The target is the YjcQ protein.

Target sequence: MEDFRIIYRILKYLQQSMDFEEFDCAGFTAERFGTNPNRFQALLIQLQKAGFIEGLNIVLYIRQPERIEPPMEPHITLQGLEYLQENSLMKKAAAFAKGVKEIVPGI

Starting binder sequence: DDGKSDDELFEIVTKEFSRMTKAIVKRYSKKEIEEIGKKIFKFAGGDPLLMLLAKLFVGKLFELKQ

Here is the predicted structure of the unmutated complex.
Amino acid sequence: MEDFRIIYRILKYLQQSMDFEEFDCAGFTAERFGTNPNRFQALLIQLQKAGFIEGLNIVLYIRQPERIEPPMEPHITLQGLEYLQENSLMKKAAAFAKGVKEIVPGI
Amino acid sequence: DDGKSDDELFEIVTKEFSRMTKAIVKRYSKKEIEEIGKKIFKFAGGDPLLMLLAKLFVGKLFELKQ
Repeated sequence: MEDFRIIYRILKYLQQSMDFEEFDCAGFTAERFGTNPNRFQALLIQLQKAGFIEGLNIVLYIRQPERIEPPMEPHITLQGLEYLQENSLMKKAAAFAKGVKEIVPGI
Repeated sequence: DDGKSDDELFEIVTKEFSRMTKAIVKRYSKKEIEEIGKKIFKFAGGDPLLMLLAKLFVGKLFELKQ
């Protein structure tokens, strides 16, 4: 599942961005993370809703999916930093895979 | 493990998730996948990362089943 790897790369990028005074919005693109704009937006929305990032302006329009609109200054949260610091993503991914195998016979 | 790069570990995990989604889609009907999804979300509970993983995994199942 490429989304899992993309999420990690997004969080690492935002962690590294903490070293700079200004966020490089032009460099924060779907292409940088090996995905497309629609999927990138969806993953960013999910990351913020889950509490791993903040600073995105999520807007809902009638009959349209959620969007990210300016101003945009994403940054990693303490929860996101904790996740990166102990390989928690890999531990959670392994636990998830094991849980799925226990739920689903024959796989 | 300091013996594997992050990229190598993510490749292993990505391949295993892809294998599991394909196996489930091959073996189970759309209705059965709905029930599997409910169990996966119940397993994820209130953990934010497990819930995110569950959303992505179950979403992929229905995408592949179309």

All structures and binding effects described here come from computation, not from measurement.

The first mutant of the starting binder, the parent, is F10W/L56K. In binder helix 1, F10 lies against target F4, R5, Y8, L89 and M90; in helix 3, L56 meets target M1 and D3. The mutant's affinity is estimated to be lower than the parent's. W10 adds target A93, while K56 trades its packing for a salt bridge to D3. Crowding by the indole or the cost of desolvating lysine could be responsible.

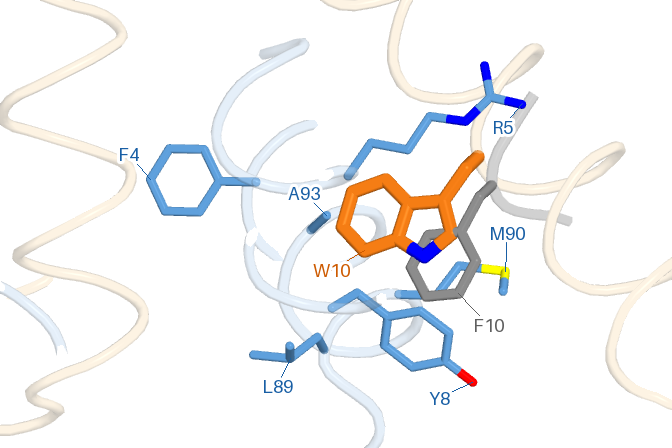
F10W beside target F4, Y8 and M90, with the old side chain gray, the new one orange and target residues blue. The close-ups each come from a single predicted structure, whose polar contacts are dashed; the description keeps to bonds found in a majority of the models.

L49I/A54W alters helix 3, where L49 touches target F52, Y83, L89 and K92, and A54 touches target F96. The pair is predicted to weaken affinity. Both new residues keep the same partners, so the contacts do not explain the loss. Tryptophan may be too bulky here, or β-branched isoleucine may suit the helix less well.

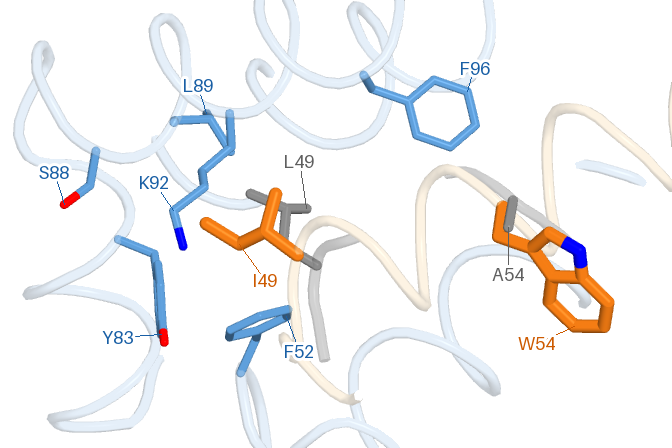
L49I/A54W among target F52, Y83, L89, K92 and F96.

I36A shortens a helix 2 side chain that rests on target V104. Computed binding holds steady. A36 only grazes target I103 and V104, suggesting that the original contact contributes little.

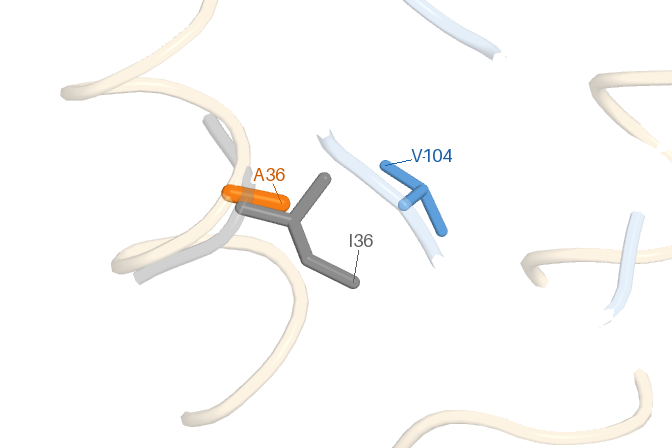
I36A beside target V104.

A23F/L49R replaces a helix 1 alanine touching target I107, together with the leucine that meets target F52, Y83, L89 and K92. The binder is then expected to bind more loosely. F23 extends to target V104 and G106, but R49 loses F52 and Y83, and binder Y28 loses its hydrogen bond to the target backbone. A charge probably fits the largely hydrophobic site around position 49 poorly, although F23 may share the blame.

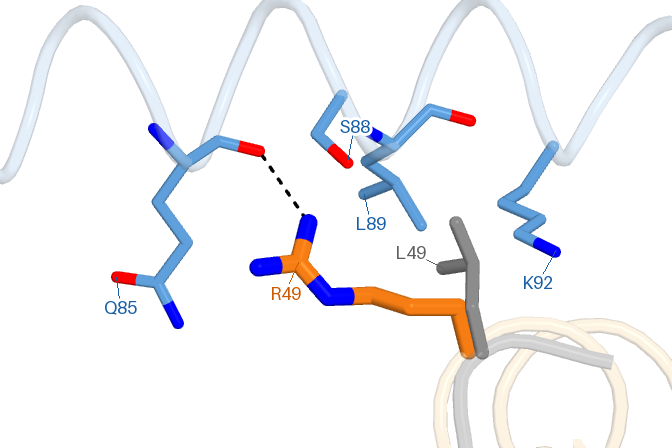
L49R near target L89 and K92, with the old binder laid onto the new pose.

A23I/R27L changes the same alanine on target I107 and, a helical turn away, an arginine that skims target P105 and G106. Estimated affinity is close to the parent's. I23 still meets I107 and L27 remains at the margin, so the added hydrophobic surface apparently finds little to cover.

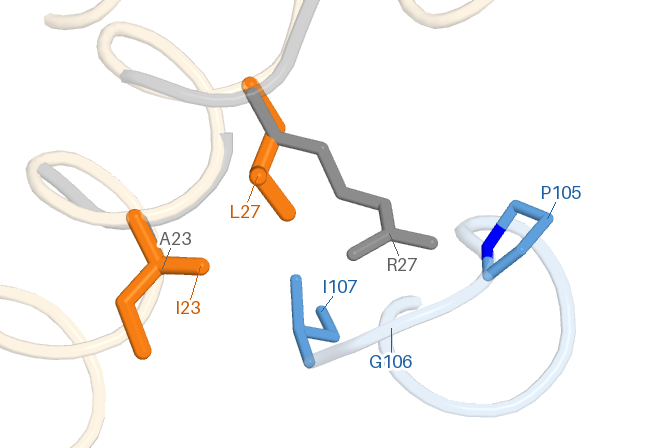
A23I/R27L alongside target P105, G106 and I107.

Y28K replaces a binder loop tyrosine that leans on target V104 and hydrogen-bonds to the backbone of target P105. The replacement leaves predicted affinity as it is. K28 scarcely reaches either residue, but binder R27 gains a hydrogen bond to the backbone of target G106, which may compensate.

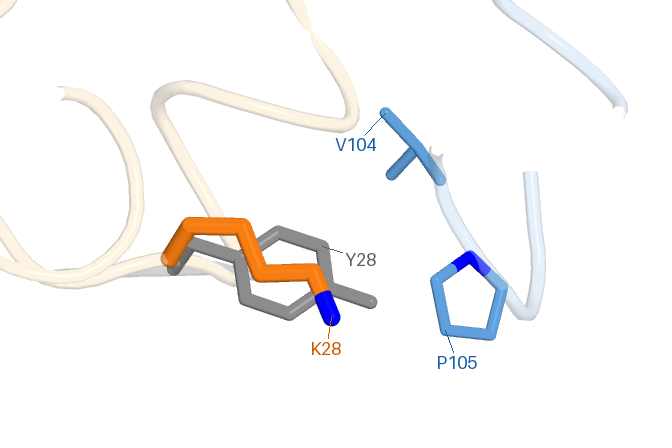
Y28K near target V104 and P105.

F43L/L53Y spans two helices: F43 in helix 2 covers target A95, F96, G99 and I103, and L53 in helix 3 meets target F4 and F96. Modelled binding is about the same. L43 touches target F96, G99 and V100, while Y53 adds target K92 and A93 and a hydrogen bond to the backbone of target L89. That bond may merely repay the cost of removing a hydroxyl from water, or the replacements may offset each other.

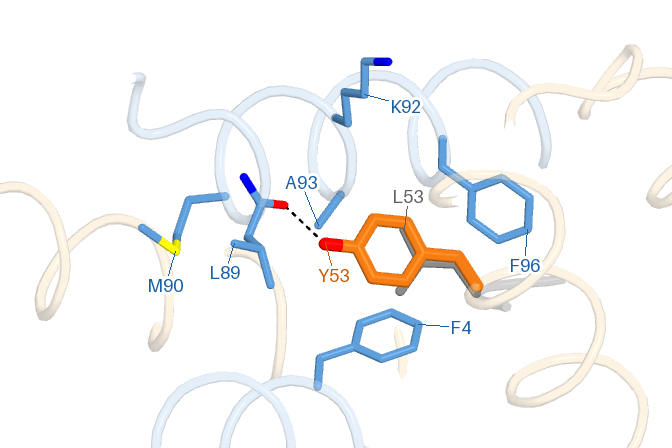
L53Y among target F4, L89, K92, A93 and F96.

A23L enlarges only the alanine facing target I107. The binder is expected to bind as before. Leucine, like isoleucine, finds no further partner, suggesting that extra aliphatic bulk here offers little.

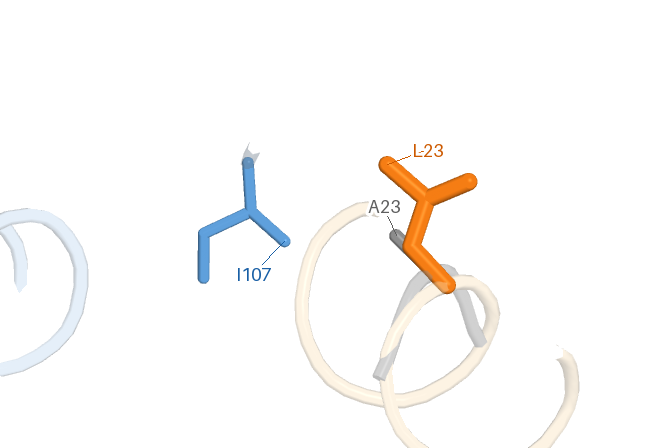
A23L beside target I107.

R19M removes a positive charge in helix 1 that sits near another, target K101. The estimate of affinity stays near that of the parent, still the starting binder. M19 makes no lasting target contact. Any repulsion was probably weak, as flexible charged side chains can move apart in water.

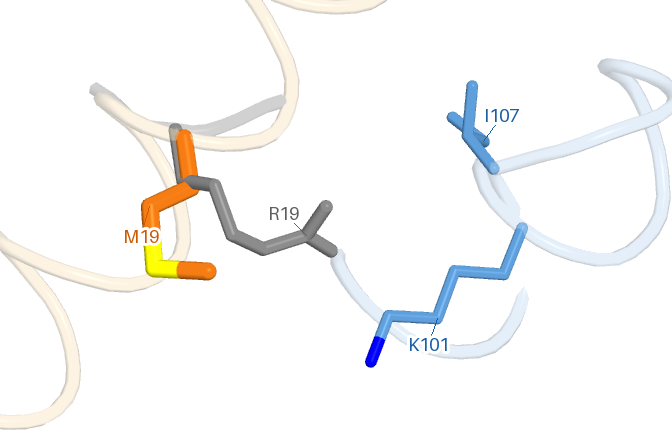
R19M with target K101 and I107.

M20Q/D47E replaces a helix 1 methionine lying against target A97, V100, K101 and I107, and a loop aspartate salt-bridged to target K92. The pair improves predicted affinity, and this mutant becomes the parent. Q20 keeps all but the K101 contact and hydrogen-bonds to the backbone of A97; E47 exchanges the salt bridge for a hydrogen bond to target Y83. Glutamine offers a polar tip at roughly methionine's length, and glutamate reaches farther than aspartate. Either new bond could underlie the gain.

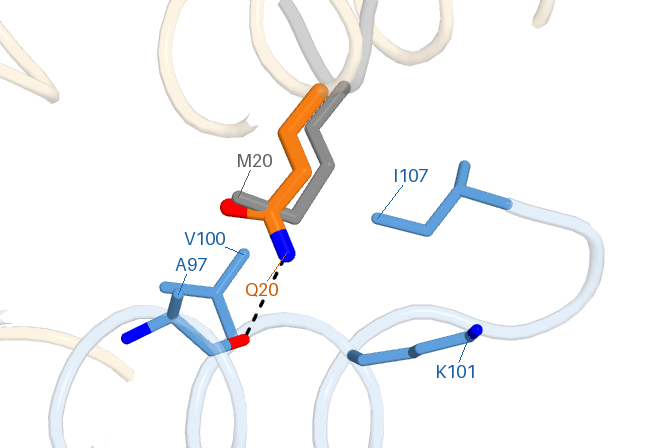
M20Q among target A97, V100, K101 and I107.

On this new parent, I24T alters a helix 1 residue that touches both target V104 and I107. Computed binding is lower. T24 retains V104 but loses I107, and its smaller, polar side chain is probably a poor match for these aliphatic neighbours.

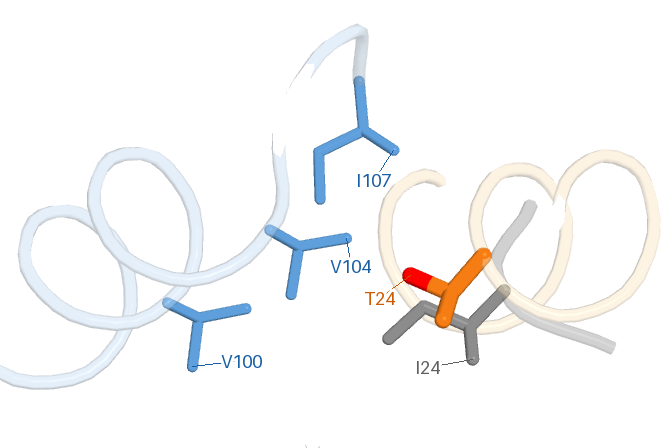
I24T near target V100, V104 and I107.

D7M replaces a helix 1 aspartate with no persistent target contact. The binder is predicted to hold on much as before. M7 also fails to engage the target, which likely explains the indifference.

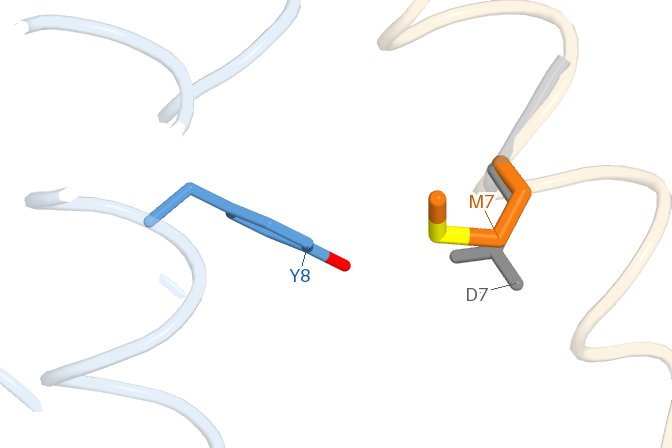
D7M with target Y8.

F10V removes the helix 1 ring that, in the current parent, contacts target F4, Y8 and M90. Affinity is estimated to be far higher, and the mutant becomes the parent, retaining M20Q/D47E. V10 keeps those partners and adds target R5. Binder T14 also settles against R5, and binder E47 gains a salt bridge to target K92. A compact side chain may let the helix seat better, a reading consistent with the poorer result for the mutant containing W10.

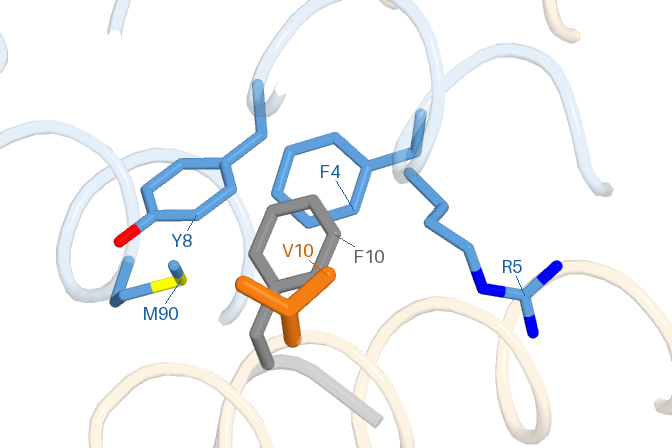
F10V among target F4, R5, Y8 and M90.

R27K exchanges a helix 1 arginine, now resting on target G106, for another cation. Predicted affinity is essentially unaffected. K27 hydrogen-bonds to the backbone of target P105, apparently swapping one modest peripheral contact for another.

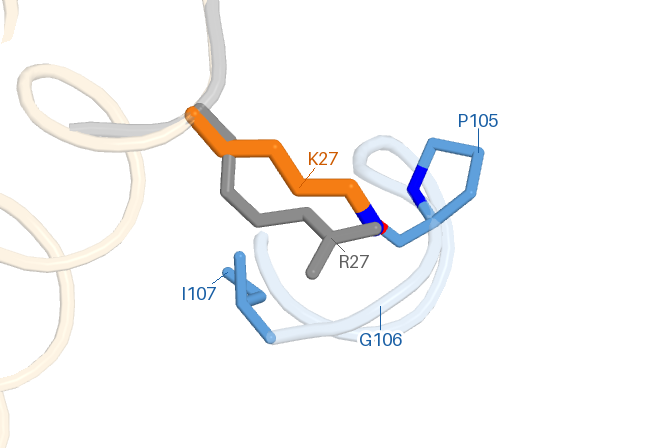
R27K alongside target P105, G106 and I107.

V13I/F43T enlarges a helix 1 valine touching target F4 and shrinks the helix 2 residue covering target F96, G99 and I103. Modelled binding stays level. I13 adds target M90 and A93, whereas T43 keeps only I103. Gain and loss may cancel, or neither may matter much.

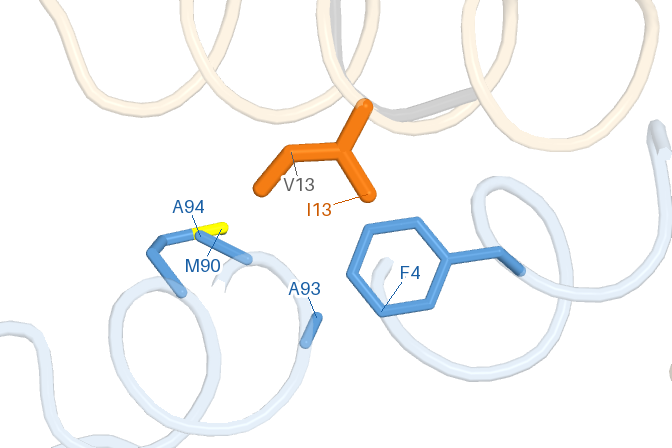
V13I near target F4, M90 and A93.

I24V/I40L alters the isoleucine against target V104 and I107 and another, in helix 2, against target F96 and V100. The binder is expected to bind about as tightly as the parent. V24 keeps I107 but loses V104, and L40 adds target I103. Valine resembles threonine in shape, so the contrast with I24T suggests that nonpolar character or the I107 contact matters more than size, though L40 could be masking a loss.

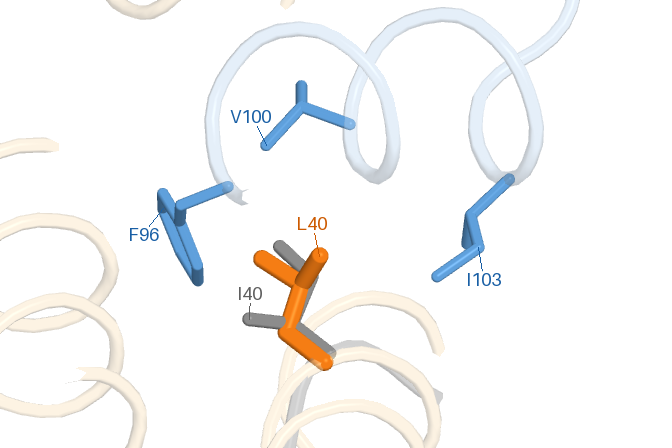
I40L beside target F96, V100 and I103.

The best design of the series is F10V/M20Q/D47E, which has a confidently modelled interface and is predicted to bind far better than the starting binder.

Final binder sequence: DDGKSDDELVEIVTKEFSRQTKAIVKRYSKKEIEEIGKKIFKFAGGEPLLMLLAKLFVGKLFELKQ

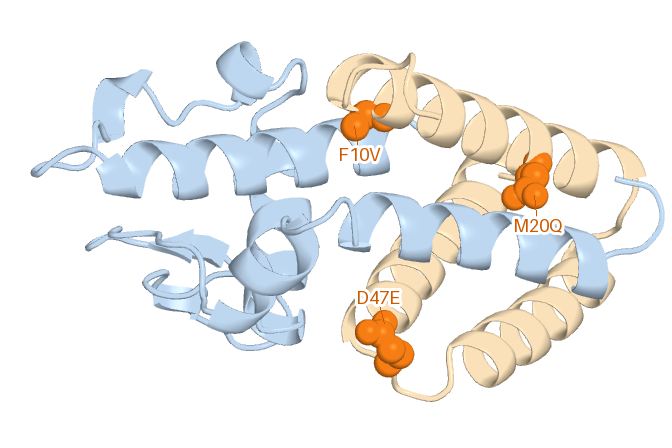
The whole final complex, with the target pale blue, the binder pale orange and the side chains of F10V/M20Q/D47E as orange spheres.

Against YjcQ, the predictions favor a largely hydrophobic face with a few well-placed polar groups. In the model, binder F17, I40, L50, L53, A54 and F57 surround target F96, with F17 and L53 also reaching target F4. The clearest preference is for compact, nonpolar valine at binder position 10, facing target F4, R5, Y8 and M90. Glutamine at 20 and glutamate at 47 are favored as a pair, the former bonding to the backbone of target A97 and the latter to target Y83 and K92. Binder position 24 is best kept aliphatic, and leucine remains the safest choice at 49, beside target F52 and Y83.

The predictions disfavor an aromatic ring at binder position 10 and threonine at 24. F23, I49, R49, W54 and K56 in the binder also warrant caution, although each appears only in a double mutant. Binder positions 7, 19, 27, 28 and 36 tolerate the replacements tried without benefiting, and across the series a side chain's fit appears to count for more than its bulk.